# Redesigning the CDR3 of a nanobody against a dihydrodipicolinate synthase family protein

The target is a dihydrodipicolinate synthase family protein from Bacillaceae, possibly only one domain of it. The family is best known for an enzyme of bacterial lysine synthesis. The binder is a nanobody of 121 residues. Structures and outcomes alike were computed, not measured: each variant was judged on how well its modelled complex held together at the interface.

Target sequence: MLKEPFHIAVPTAFFEDESINIQGTIDHIRYLYKQGVKSVLVCGTTGEQHSLNSNEKIEILDRIVTEKELINNMEIIFGVSSIRQKEAEELAKNIRDTNISGILLGYPPYILPTQAEALIYTKTIINHCKKPTILYNNPNRTGFDLSPDKTHYYKVF

Starting nanobody: QVQLVETGGGLVQPGGSLRLSCAASGFTFSKYGMGWARQVPGKGLEWVSYINTEGTAKYQDSVKGRFTISRDNAKSTVYLQMNSLKPEDTAVYYCATTGQFGGQIFFIESWGQGTQVTVSS

In silico complex, binder last:
């Protein structure tokens, strides 16, 4: 259940060679936790110079789920976006049996789905992860605007 | 490269006013919501206000009626007019871009150095 009204989208940390800095990312989340932040989004930002691939997202996920104090006492929302559908399904399967609180779902990049295709994709990902799902709908990026009546059906999860 | 630069902080007596500004660059400003958060001594980080791309504003209960958020898309700038300031408003104020997804507001952590507001006699 996603209950918190204040969310911070946390950028992924990188080393100088631009490889992901998992410990730095976790340390930042822990800092926010100690500052009283109760809900964070990880791997949800798009537009970083070095976008995360699906393997990098899985590495971050695997580490976050071992941080028991954080994952048991914070809402941790995990981004499932900007990757191909097969990779999003795999990531969703890896999220399912974790204490991740929910996902932020975006569509694969550079794809203009019909309303029906967007519904099928959304249901497919939700069926794999079984988590509360927040829908990302940015018409300026996707060229697609999910109708209000269809977005109402996705809210429940 | 996203850059957010907060200005306009300072020392003010209780009951006074300040206007904070946040100059933004490195992204299409008009396509993002904007918000203010503050680091309160002893309480940590809390949200203050946000304004969406359509100009609809929301406020933390403790600042409603005293603070007004606004934006100027032509100048890529968001403002926070703070009136009737109280000692409890003392904090470092940060601006941030926001996203609204599924009825939830996300503050995207790409923040500058912030601007200190101190309210004391």

Both chains are numbered sequentially from their first residue, so the nanobody numbers follow no antibody scheme.

In the starting model, CDR3 lay along the target strand F6 to A9. Binder F107 packed on target F6 and paired its backbone with H7 and A9, while binder E109 paired its backbone with A9 and reached H28 with its side chain. Binder F106 filled a greasy pocket formed by H7, L41, I77 and I134, and binder Q104 hydrogen-bonded to H7. F101 lay on L104 and Y136. Outside CDR3, framework residues Q39 and L45 bonded to Q35, W47 covered F6, and K31 of CDR1 touched N140.

## Q104H with I105F

The Q104H, I105F variant was built from the starting design, and toward the target it was predicted to be a much weaker binder. Q104 had bonded to target H7 and packed on H7 and I134, while its neighbor I105 only grazed P5 and H7. With histidine and phenylalanine there, the model no longer settled on a reliable arrangement, so there were no new contacts to read. Two larger rings side by side may have been hard to fit, but the pair cannot say which mutation did the harm. The starting design was kept.

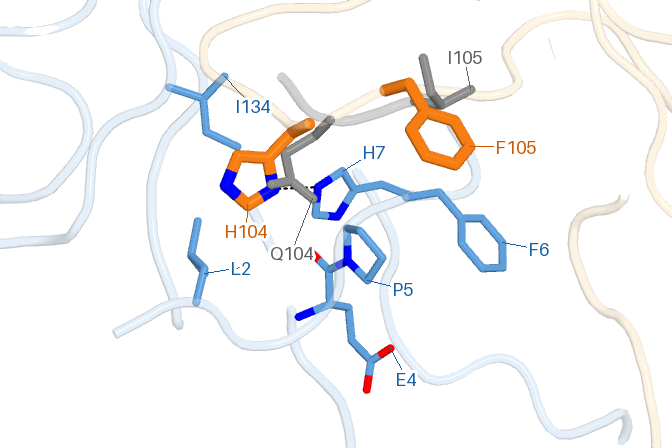
Close-up of Q104H and I105F, with the old side chains in gray, the new ones in orange and target residues including P5, H7 and I134 in blue. The close-ups each come from a single predicted structure, whose polar contacts are dashed; the text goes by what most predictions agree on, which may be fewer bonds.

## F106L with F107H

The predicted consequence of F106L and F107H together was severely weakened binding. These neighbors did different jobs: F106 filled the pocket around H7, L41, I77 and I134, and F107 packed on F6 while its backbone paired with H7 and A9. The variant gave no trustworthy pose. Leucine is smaller than phenylalanine and histidine is more polar, so the greasy contact was probably reduced at both places, though the two effects cannot be separated. The starting design still stood.

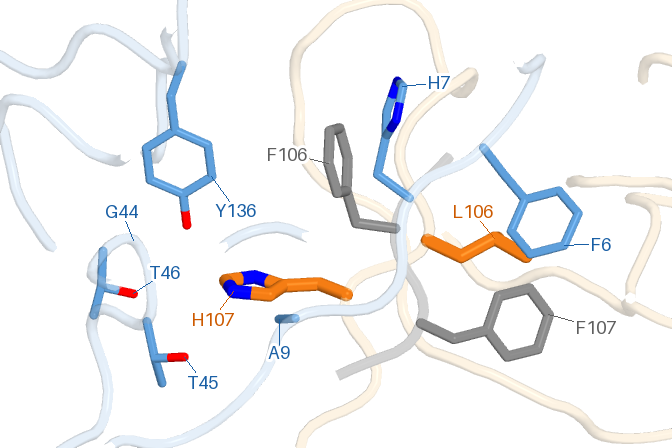
Close-up of F106L and F107H, with target residues including F6, H7, A9 and Y136.

## T98A with Q104H

T98A and Q104H were modelled together, and the verdict was a predicted gain. Residue 98 had no steady contact with the target before or after. H104 kept the bond to H7 and the packing on H7 and I134, then added packing on L2 and a side-chain bond to the backbone of E4. The pose shifted: the I105 backbone now paired with P5 and H7, and W111 packed on I8, while Q39 lost its bond to Q35 and F101 left L104. Histidine, both aromatic and polar, plausibly suits this mixed patch, although T98A was never tested alone. This variant became the best design so far.

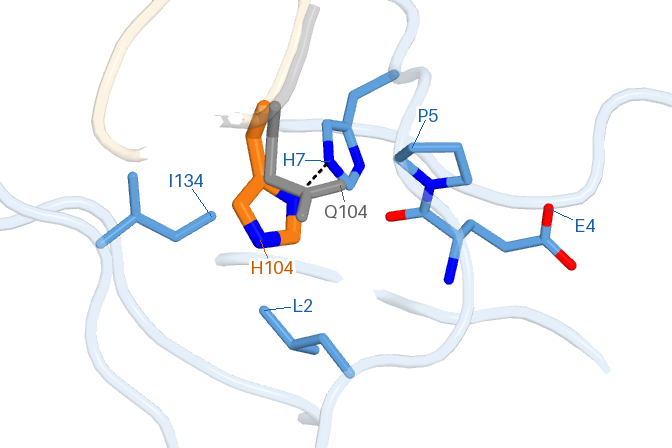
Close-up of Q104H, with target residues L2, E4, P5, H7 and I134.

## H104I

Introducing H104I into the best design so far was predicted to lower binding to the target by a large margin. This single mutation removed everything the histidine side chain had done with L2, E4, H7 and I134. The loop shifted, and the backbone of I104 took over the pairing with P5 and H7 that had belonged to I105. F106 moved from H7 to F6, and F101 gained I134. Isoleucine is greasy enough for this patch, but its side chain cannot hydrogen-bond, which probably explains much of the loss. H104 was retained.

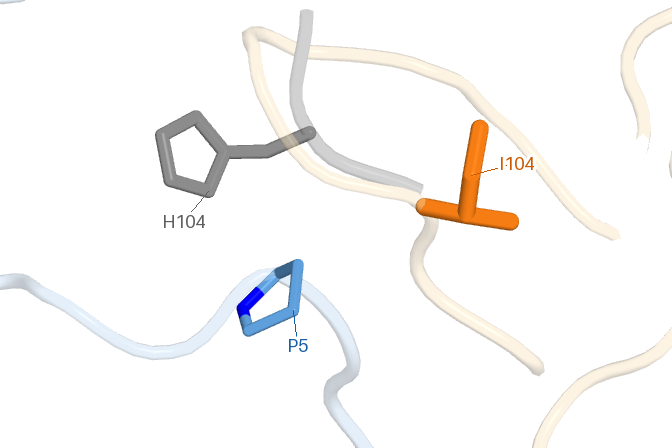
Close-up of H104I, with the old binder laid onto the new pose and target residue P5 drawn.

## I108G

For the I108G variant, predicted affinity for the target rose relative to the best design so far. I108 had packed on F144 and L146; glycine, with no side chain to offer, only brushed A9 and L146. In the shifted pose F101 packed on L104 again, and E109 exchanged its contacts with I8 and H28 for packing on P11. On a simple contact count this looks like a poor trade, so the contacts do not fully explain the gain. One possibility is that losing the bulky side chain let the loop settle more easily. I108G was carried forward.

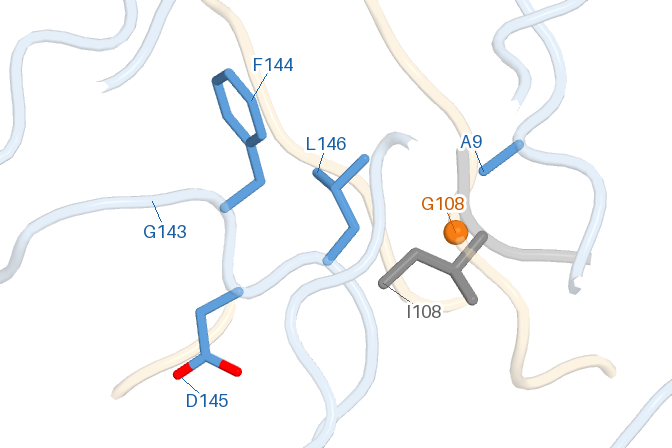
Close-up of I108G, with target residues A9, G143, F144, D145 and L146.

## S110D

For the S110D variant, the interface with the target was predicted to bind worse. Residue 110, near the end of CDR3, had no steady contact with the target as serine and gained none as aspartate, yet the pose moved. The mutation adds a negative charge, but the contacts do not show why that should matter here. S110 stayed.

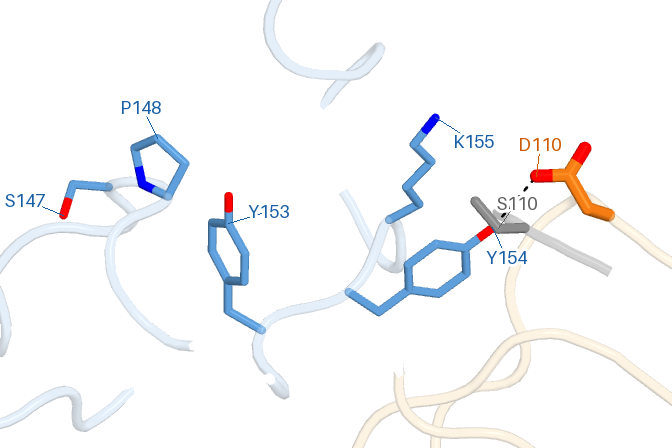
Close-up of S110D, with target residues S147, P148, Y153, Y154 and K155.

## E109L

The E109L variant was built from the best design so far, and toward the target it was predicted to be neither stronger nor weaker. E109 had packed on P11 and hydrogen-bonded to T45. Leucine gave up that bond and spread over A9, V10, P11, T45 and S147. The extra greasy contact may simply have paid for the lost polar one. With no advantage predicted, E109 was kept.

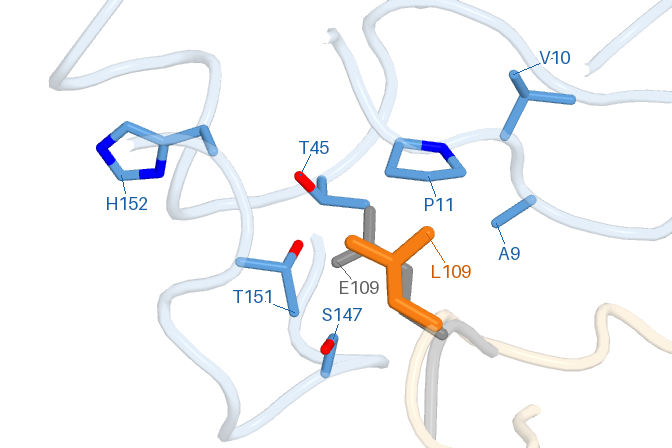
Close-up of E109L, with target residues including A9, V10, P11, T45 and S147.

## F107T

The predicted consequence of F107T, tested alone, was weakened binding. F107 packed on F6 and paired its backbone with both H7 and A9. Threonine still touched F6, added I8 and kept the backbone bond with H7, but it reached the backbone of A9 through its side chain instead. As the pose shifted, L45 lost its backbone bond with Q35, while I105 picked up F6. Threonine is smaller and not aromatic, so it probably covers F6 less well. F107 remained.

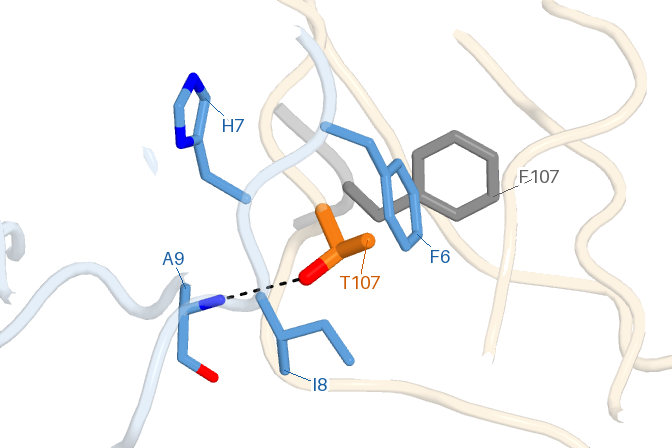
Close-up of F107T, with target residues F6, H7, I8 and A9.

## I105F with E109S

I105F and E109S were modelled together, and the verdict was a predicted gain. F105 made the same backbone bonds with P5 and H7 as I105 had. S109 lost the packing on P11 and the bond to T45, keeping only light touches on I8, A9, P11 and H28. Elsewhere, L45 exchanged its bond with Q35 for packing on F6, and F101 left L104. These changes do not clearly account for the improvement, and neither mutation can be credited alone. The double variant became the best design so far.

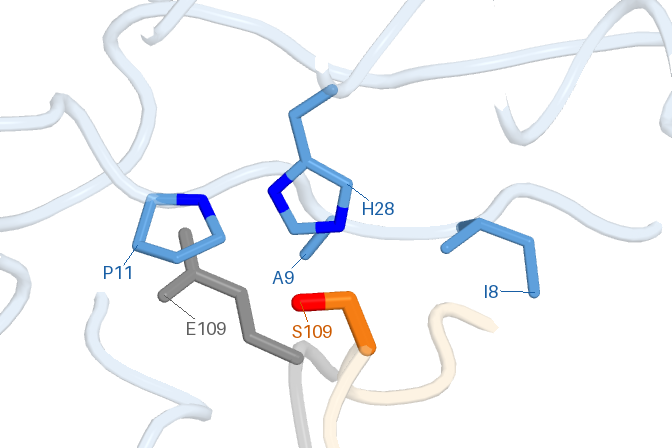
Close-up of E109S, with the old binder laid onto the new pose and target residues I8, A9, P11 and H28.

## G99M with F105I

Introducing G99M and F105I was predicted to leave binding to the target intact. G99 had only grazed L146, whereas M99 packed on F144. I105 kept the backbone bonds with P5 and H7 and also packed on F6. Against that, H104 lost its bond to the backbone of E4, so gains and losses may have roughly cancelled. The best design so far was unchanged.

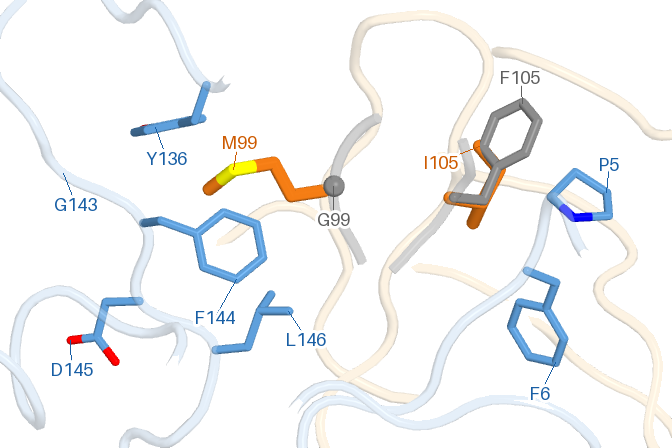
Close-up of G99M and F105I, with target residues including P5, F6, F144 and L146.

## G99T with F107Y

For the G99T, F107Y variant, predicted affinity for the target stayed level with the best design so far. T99 packed on F144 and L146, and Y107 reproduced the contacts of F107: packing on F6 and backbone bonds with H7 and A9. Tyrosine keeps the aromatic ring, which probably explains why it was tolerated. G99 and F107 were retained.

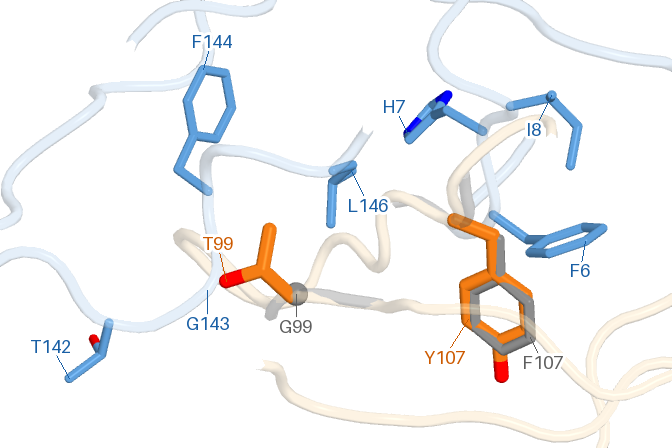
Close-up of G99T and F107Y, with target residues including F6, H7, I8, F144 and L146.

## Y32F with F107P

For the Y32F, F107P variant, the interface with the target was predicted to bind far worse, with no dependable pose. Y32, in CDR1, had packed on P148, and F107 had held F6, H7 and A9. Proline is the likelier culprit, since its rigid backbone cannot donate a hydrogen bond and this position relies on backbone pairing. Y32F was not tested separately, so its share is unknown. Neither mutation was kept.

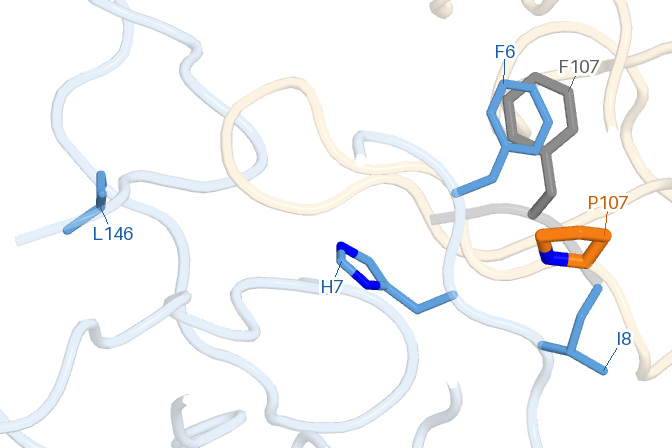
Close-up of F107P, with target residues F6, H7, I8 and L146.

## F105V with F107M

The F105V, F107M variant was built from the best design so far, and toward the target it was predicted to be the weaker binder. The listed contacts barely changed: V105 kept its backbone bonds with P5 and H7 and added packing on F6, and M107 kept all the partners of F107. Methionine is greasy but lacks an aromatic ring, which may be what F6 misses, though valine could share the blame. Both phenylalanines stayed.

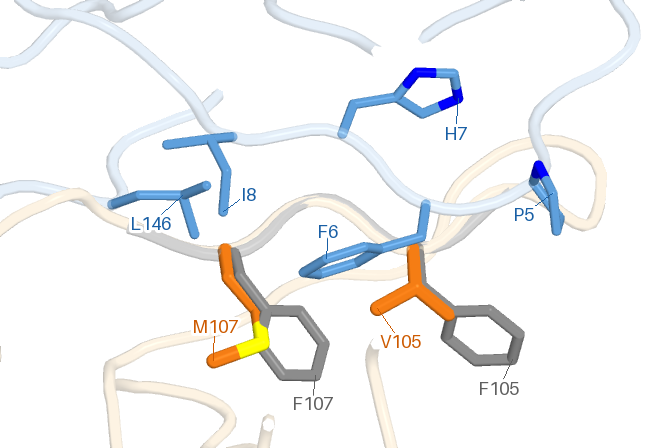
Close-up of F105V and F107M, with target residues P5, F6, H7, I8 and L146.

## T97V with F107E

The predicted consequence of T97V and F107E together was severely weakened binding, again without a reliable pose. T97 had hydrogen-bonded through its side chain to the backbone of L146 and packed on P148; valine cannot make that bond. Glutamate, meanwhile, puts a negative charge where F107 had packed on greasy F6. Either change could plausibly hurt, and the pair does not separate them. T97 and F107 were kept.

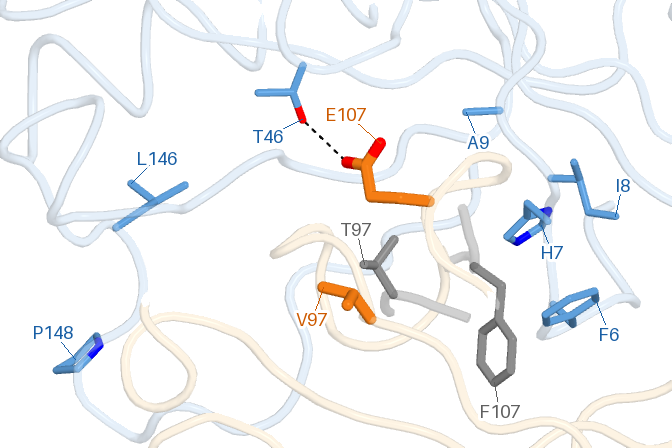
Close-up of T97V and F107E, with target residues including F6, H7, A9, L146 and P148.

## F107S with G108H

F107S and G108H were modelled together, and the verdict was a large predicted loss. S107 nominally kept the contacts with F6, H7 and A9, while H108 only brushed F144 and D145. The pose shifted, F105 gained F6, and the far edge came loose: V2 left P148 and D149, and F27 left P148. Serine offers much less surface to F6 than phenylalanine does, a likely part of the loss, but the bulk added at 108 may matter as much. The best design so far remained the one carrying I105F and E109S.

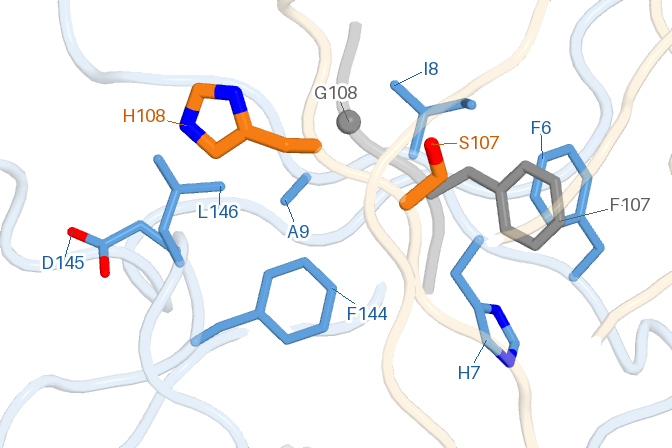
Close-up of F107S and G108H, with target residues F6, H7, I8, A9, F144, D145 and L146.

## The final design

The best design overall carries T98A, Q104H, I105F, I108G and E109S, and is predicted to bind far better than the starting nanobody. Its modelled interface is confident, but whether it binds in reality is unknown.

Final nanobody: QVQLVETGGGLVQPGGSLRLSCAASGFTFSKYGMGWARQVPGKGLEWVSYINTEGTAKYQDSVKGRFTISRDNAKSTVYLQMNSLKPEDTAVYYCATAGQFGGHFFFGSSWGQGTQVTVSS

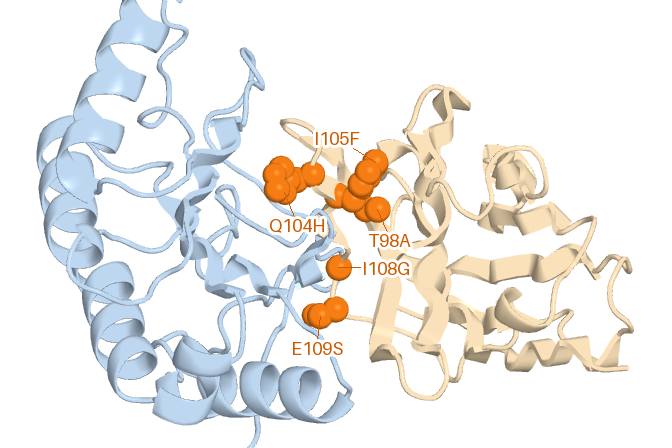
The whole final complex, with the target in pale blue, the binder in pale orange and the side chains that differ from the start as orange spheres.

## What this target wants from a binder

The predictions favor a CDR3 that runs along the target strand F6 to A9 and fills the greasy surface beside it. Position 107 is the clearest anchor. Phenylalanine served best and tyrosine, tested alongside G99T, held level; threonine alone was worse, and every other replacement lost ground, though always with a second mutation.

Position 104 favors a side chain that can both pack and hydrogen-bond near H7 and E4. Histidine did this, and changing it to isoleucine alone was costly. Position 108 favors glycine over isoleucine, and histidine there is doubtful.

Position 105 appears to work mainly through its backbone, with P5 and H7. Phenylalanine and isoleucine both served, but their effects were never isolated. Position 109 looks forgiving: leucine matched glutamate, and serine came in with a winning pair. Position 99 accepted methionine and threonine in paired variants.

F106 in its pocket, and T97 and Y32 near P148, are best left alone for now, since they were changed only in failing pairs. The predictions also advise against aspartate at 110, for reasons the contacts do not reveal, and against proline or a charged residue at 107. Contact lists alone are an imperfect guide here: some variants kept nearly all their contacts and were still predicted to bind worse.